Client: The target is an archaeal 2-amino-4-hydroxy-6-hydroxymethyldihydropteridine diphosphokinase.

Target sequence: MSVVYLGLGSNIGDKEGFITQALCLLSEKCEVKKQSHFYRTEPVGTLQQDWFLNCAIEAETSLDPKDLLTFIQSVERTLGRVKTEKNGPRIIDIDILLYGNEIVQTKNLIIPHPLLQDRLFVLQPMMDLNPALIHPVLKKSIQVLYKKVPKDKKVLLYK

Starting nanobody, numbered sequentially along the chain: QWQLVESGGGLVQAGGSLRLSCTASGFTVSDYATGWYRQTAGNEREWVAFIIPIGQTVYADSVKGRFTISRDNAKNTVYLQMNSLKPEDTAVYYCAADVLRDGEWIDYWGQGTPVTVSS

A model of the two together, with the target as the first chain:
Amino acid sequence: MSVVYLGLGSNIGDKEGFITQALCLLSEKCEVKKQSHFYRTEPVGTLQQDWFLNCAIEAETSLDPKDLLTFIQSVERTLGRVKTEKNGPRIIDIDILLYGNEIVQTKNLIIPHPLLQDRLFVLQPMMDLNPALIHPVLKKSIQVLYKKVPKDKKVLLYK
Amino acid sequence: QWQLVESGGGLVQAGGSLRLSCTASGFTVSDYATGWYRQTAGNEREWVAFIIPIGQTVYADSVKGRFTISRDNAKNTVYLQMNSLKPEDTAVYYCAADVLRDGEWIDYWGQGTPVTVSS
Repeated sequence: MSVVYLGLGSNIGDKEGFITQALCLLSEKCEVKKQSHFYRTEPVGTLQQDWFLNCAIEAETSLDPKDLLTFIQSVERTLGRVKTEKNGPRIIDIDILLYGNEIVQTKNLIIPHPLLQDRLFVLQPMMDLNPALIHPVLKKSIQVLYKKVPKDKKVLLYK
Repeated sequence: QWQLVESGGGLVQAGGSLRLSCTASGFTVSDYATGWYRQTAGNEREWVAFIIPIGQTVYADSVKGRFTISRDNAKNTVYLQMNSLKPEDTAVYYCAADVLRDGEWIDYWGQGTPVTVSS
């Protein structure tokens, strides 16, 4: 069993419902140990799109990184991933943030997630889960990364 | 070969109705979120409605209550029923799906079907 951190987001429809359904499906292969609060988060970039609902989880799994990615993609397919345009609905996005202390760099999978340290909407939920967790490449805690990240995009507690 | 083909566009008076069809070849529409975008001249495409594999539907705020998306799995076809049409609904309507192939998400688009709503 390996400890993993996953980020979840949705910006259309019943956002909390879609995230809850994703967590239910994820539980088939991952044992959820902690879940962050939900946050309403301002979209990054210059796109005109609705705000997201985001959270993160700490879970355990026996799947290796490739099999975990395949499983996550099956959850996204089941709930209906839509990403055909920049302005398309984001019914559900599920990201692998960390997989224990492993470093994976393949065409289809990069772990730790390459933008983890740059995104307040990721770091805020990670503070709920494990502020002392050490990023295996940057060698800094989540708390240190959280203090450094730009705060110009809003991340607001939802639940 | 994987493709999406739209039909059903045309000219209609404000307050009228149209039904658009999108038929898929090469993949099963019920396996993926499939739906509609629209584009007015000089603007980016905007999403309109999608139906997801488990049967739930999502709509853009501008069309809620007027448009209904549905799926006929036997015909491998997705429909957009557009009621109470307004001149601002005038656009080219595109069918779209984001399909998972060999671990990658790939976008498929139809050719577009024009809809004109006259006042």

Consultant: All structures and outcomes here come from comparing computed interfaces, not from measurements.

Client: In the binder's CDR2, P53 rests on target T78, and Q56 grazes target F18 and Q21. Is P53V with Q56I likely to hurt the interaction?

Consultant: Yes, it is predicted to hurt, so the starting design remains our reference. The mutant has no reliable pose, and neither edit can be blamed alone.

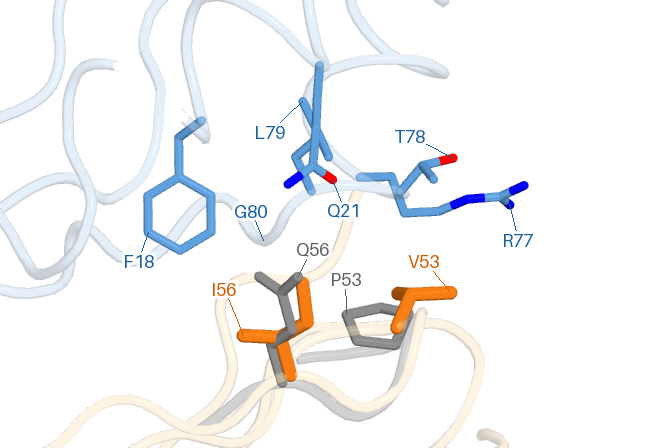
P53V and Q56I near target F18, Q21 and T78, with old side chains gray, new ones orange and target residues blue. Each close-up shows one of several predicted models, with close polar atoms joined by dashes; the description keeps to bonds found in a majority of the models.

Client: In CDR3, A96 brushes target T84, and G103's backbone hydrogen-bonds to target Q73. Is A96R with G103R deleterious?

Consultant: No, it is predicted to be about neutral, and the reference stays. R96 forms a salt bridge with target E85, but binder Y37 loses its contacts and R103 approaches the positive target K66. Gains and costs may cancel.

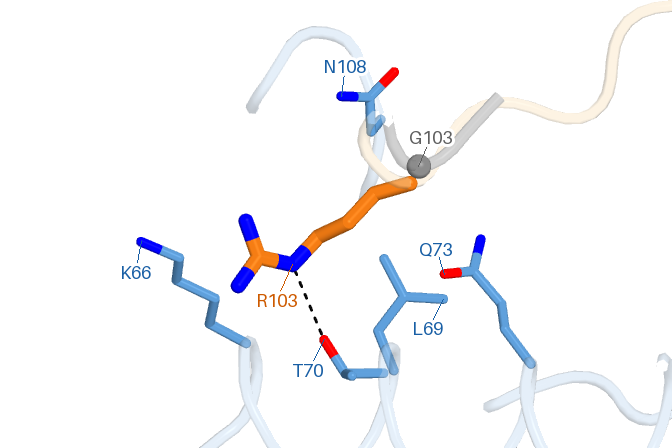
G103R near target K66, T70 and Q73.

Client: CDR2's I54 lightly touches target Q21, T78 and L79. Is I54N better, worse or the same as the reference?

Consultant: Better, as modelled, and it becomes the reference. N54 only grazes target Q21, and binder I52 leaves target L79, so the contacts don't explain the gain.

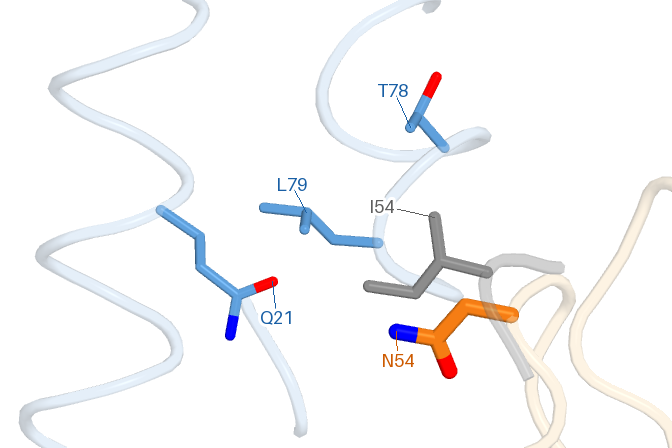
I54N near target Q21, T78 and L79.

Client: In CDR2, F50 lies against target V82 and P89, and I52 against target F18 and G80. Does binding survive F50I with I52N?

Consultant: Yes, predicted binding is about the same, so neither is kept. I50 meets target P89 and I91, while N52 hydrogen-bonds to target L79's backbone, perhaps replacing what the larger side chains provide.

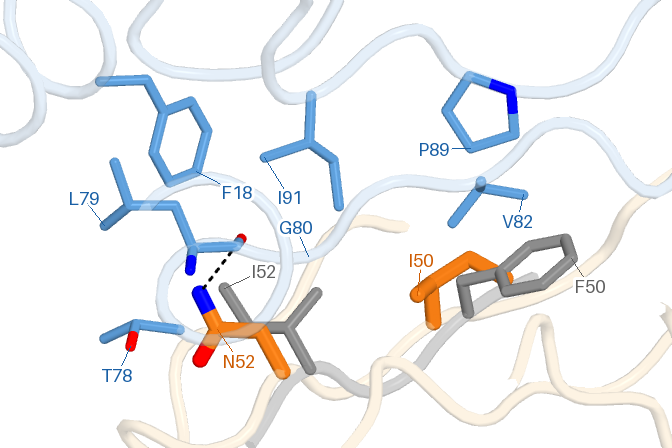
F50I and I52N near target L79, V82, P89 and I91.

Client: CDR3's W105 spreads over target Q73, E76, R77 and R81. Tighter or looser binding after W105Y?

Consultant: Much looser in the prediction, with no dependable pose, so W105 stays. Tyrosine's smaller ring may cover those long side chains too poorly.

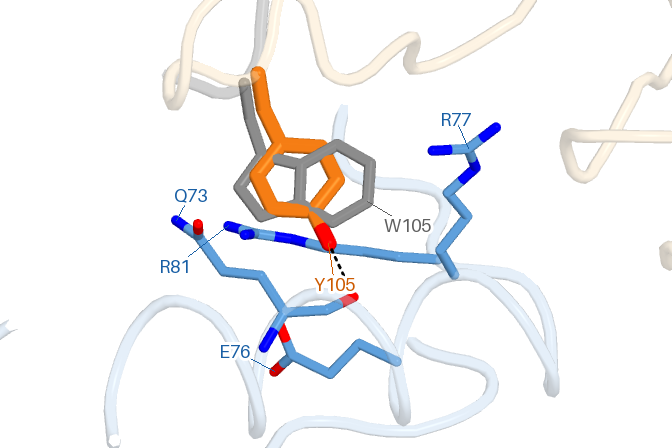
W105Y near target Q73, E76, R77 and R81.

Client: Binder I52 touches target F18 and G80, while CDR3's R101 has no lasting target contact. Is I52N with R101E favourable?

Consultant: Yes, it is computed to be favourable, and both edits join the reference. N52 again bonds to target L79's backbone, and binder P53 and Q56 settle against target T78 and F18, respectively. E101 finds no steady partner, though its charge may suit this basic site. Neither edit earns sole credit.

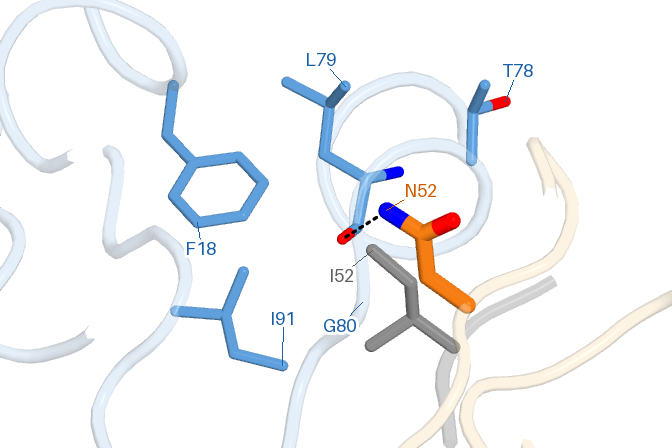
I52N near target F18, L79 and G80.

Client: CDR1's D31 hydrogen-bonds through its backbone to target R77, and CDR3's D107 skims target K83. Is D31Y with D107Y likely to hurt?

Consultant: No, the modelled interaction stays about the same, and the reference stands. Y31 keeps the backbone bond, which probably needs no particular side chain, and Y107 only brushes target V82 and T84.

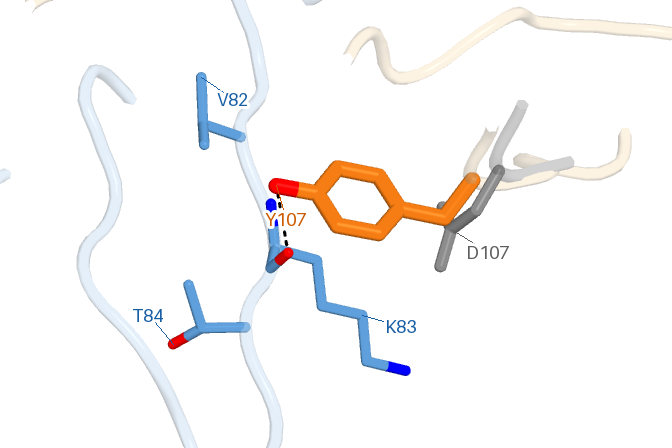
D107Y near target V82, K83 and T84.

Client: Binder F50 contacts target V82 and P89. CDR3's D98 touches target V82 and K83, hydrogen-bonding to the latter's backbone. Is F50W with D98Y deleterious?

Consultant: Yes, it is predicted to be strongly deleterious and is dropped. No trustworthy pose emerges. The larger side chains may crowd this target loop, but either could be responsible.

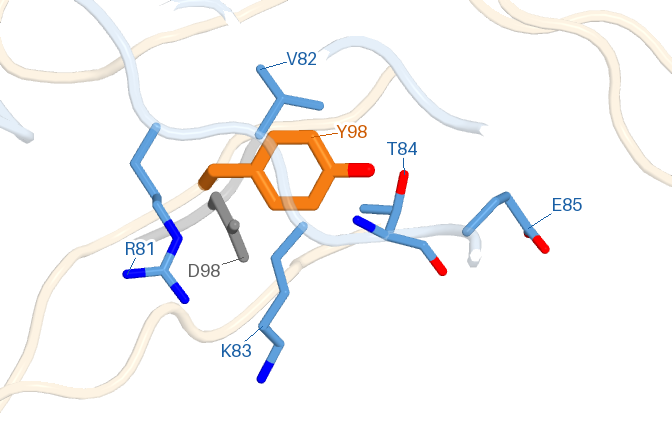
D98Y laid onto the earlier design's pose, near target V82, K83 and T84.

Client: With binder F50 still on target V82 and P89, and N54 grazing target Q21, T78 and L79, how does F50I with N54I compare with the reference?

Consultant: Far better by prediction, and this mutant becomes the reference. The pose shifts: I50 sits against target V82 and I91, and the restored I54 against target Q21. Framework Y37 and R45 gain contacts with target K83 and T84, while CDR1 loses contacts with target R77 and G80. A smaller residue at 50 may let the loop seat differently. Context seems to matter, since the earlier F50I mutant is neutral and removing I54 helps the starting design.

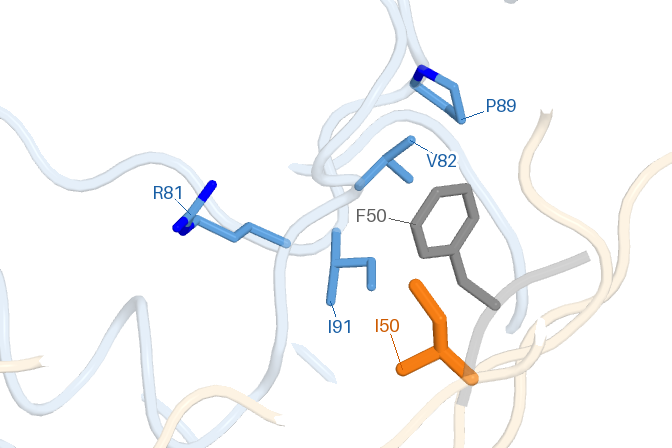
F50I near target V82, P89 and I91.

Client: Binder Q56 now hydrogen-bonds to target G17's backbone and leans on target F18 and Q21. Does binding survive Q56V intact?

Consultant: No, predicted binding weakens sharply, without a reliable pose, so Q56 stays. Valine cannot make that side-chain bond and is probably too short to reach the helix.

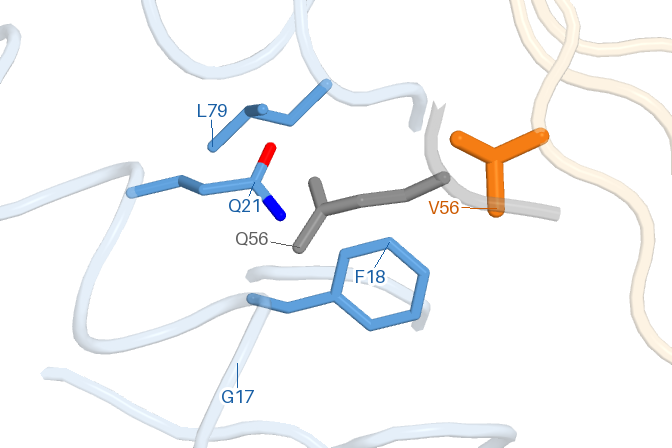
Q56V near target G17, F18 and Q21.

Client: Binder D107 now forms salt bridges with target R81 and K83. Tighter or looser after D107Y alone?

Consultant: Neither, really, in the model, so D107 stays. Tyrosine bonds to target R81's backbone and lies along target K83, possibly offsetting the loss of the salt bridges and of binder R45's hold on target T84.

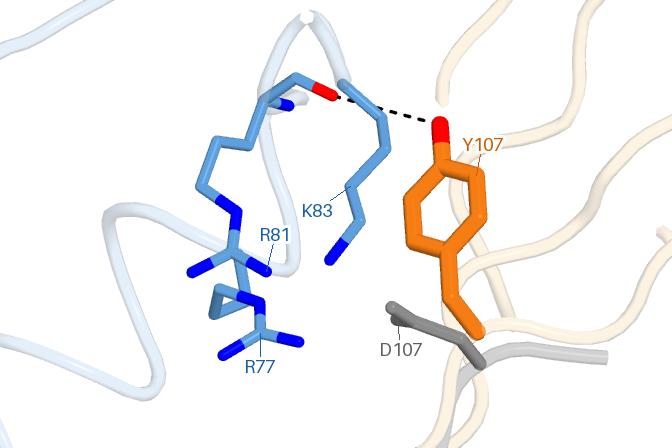
D107Y near target R77, R81 and K83.

Client: CDR1's A33 makes only glancing contact with target R77 through G80. Is A33H a favourable edit?

Consultant: No, it is predicted to be very unfavourable, and A33 stays. Histidine bonds to target R77's backbone and touches target G80, so those contacts don't explain the loss. Its bulk may be hard to accommodate.

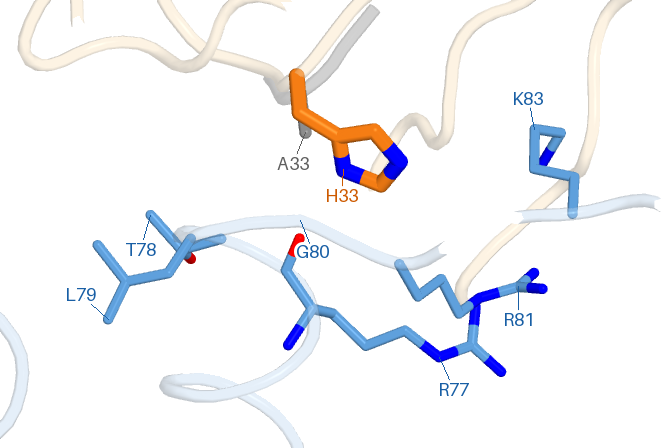
A33H near target R77, T78, L79 and G80.

Client: Binder D98 now forms salt bridges with target R77, R81 and K83, and W105 rests on target S74 and R77. Is D98S with W105S likely to hurt?

Consultant: Yes, the expected loss is large, and neither is kept. The pose moves, with S98 touching target V82 and S105 hydrogen-bonding to target R77. Small neutral serines probably replace neither the charge pairing nor the broad ring.

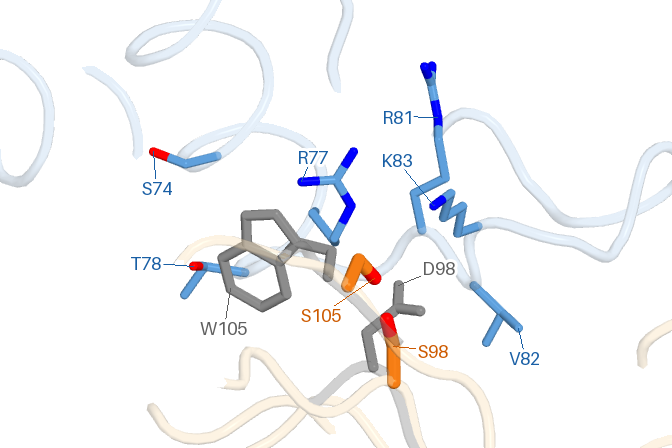
D98S and W105S near target S74, R77, R81 and K83.

Client: CDR3's A97 just reaches target K83, while W105 covers target S74 and R77. Is A97E with W105S deleterious?

Consultant: Yes, deleterious as computed, so the reference holds. E97 bonds through its backbone to target K83, S105 merely skims target R77 and R81, and binder D107 loses its bridge to target R81. The missing ring is a plausible cause, though this mutant doesn't isolate it.

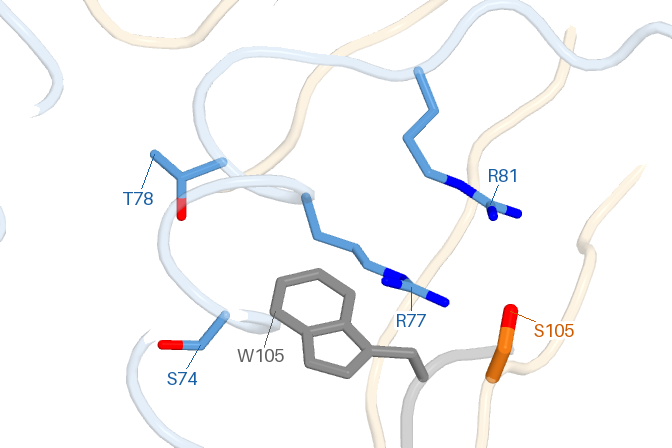
W105S near target S74, R77 and R81.

Client: Binder I50 touches target V82 and I91, and N52 bonds to target L79's backbone. Is I50E with N52R better, worse or the same?

Consultant: Far worse by prediction, with no credible pose, so it is dropped. Glutamate may bury a charge against nonpolar residues, and arginine may be too long for asparagine's place.

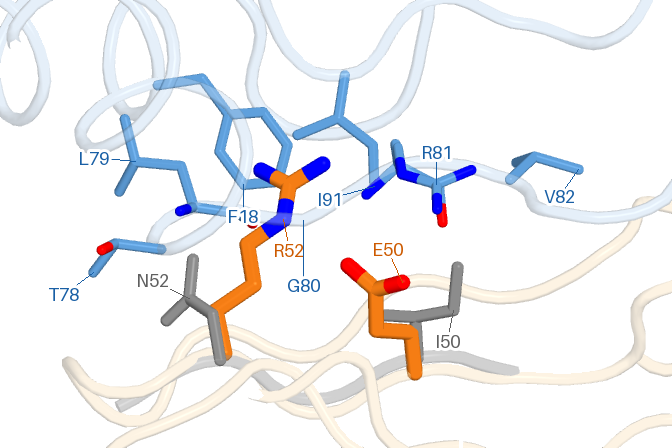
I50E and N52R laid onto the earlier design's pose, near target L79, V82 and I91.

Client: Which design is best overall?

Consultant: The current reference, carrying F50I, I52N and R101E, is predicted to bind far better than the start, with a confidently modelled interface.

Its sequence: QWQLVESGGGLVQAGGSLRLSCTASGFTVSDYATGWYRQTAGNEREWVAIINPIGQTVYADSVKGRFTISRDNAKNTVYLQMNSLKPEDTAVYYCAADVLEDGEWIDYWGQGTPVTVSS

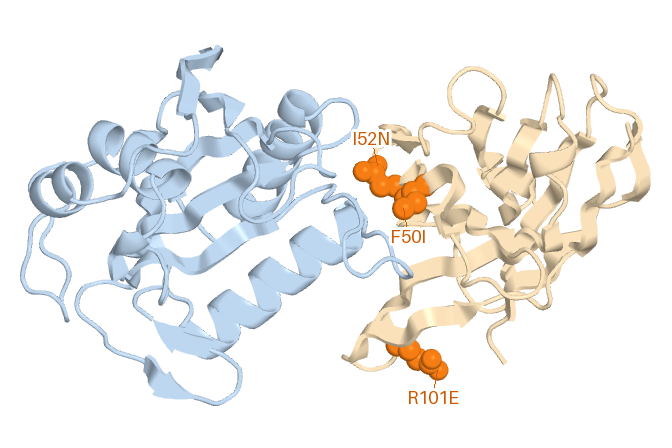
The whole final complex, with the target pale blue, the binder pale orange and side chains that differ from the start as orange spheres.

Client: What does this target want from a binder?

Consultant: The predictions favour nonpolar side chains at binder W47, I50 and V58, against the patch around target I12, V82 and I91. They favour hydrogen-bonding amides at binder N52 and Q56 for the target's backbone, an acid at binder 98 facing target R77, R81 and K83, and tryptophan at binder 105 along the helix. Framework Y37, R45 and W109 hold the loop at target K83 and T84, though no edit tests them.

Single edits argue most clearly for keeping binder A33, Q56 and W105, whereas 107 tolerates aspartate or tyrosine. Paired edits suggest, less certainly, avoiding tryptophan or glutamate at binder 50, arginine at 52 and loss of the acid at 98.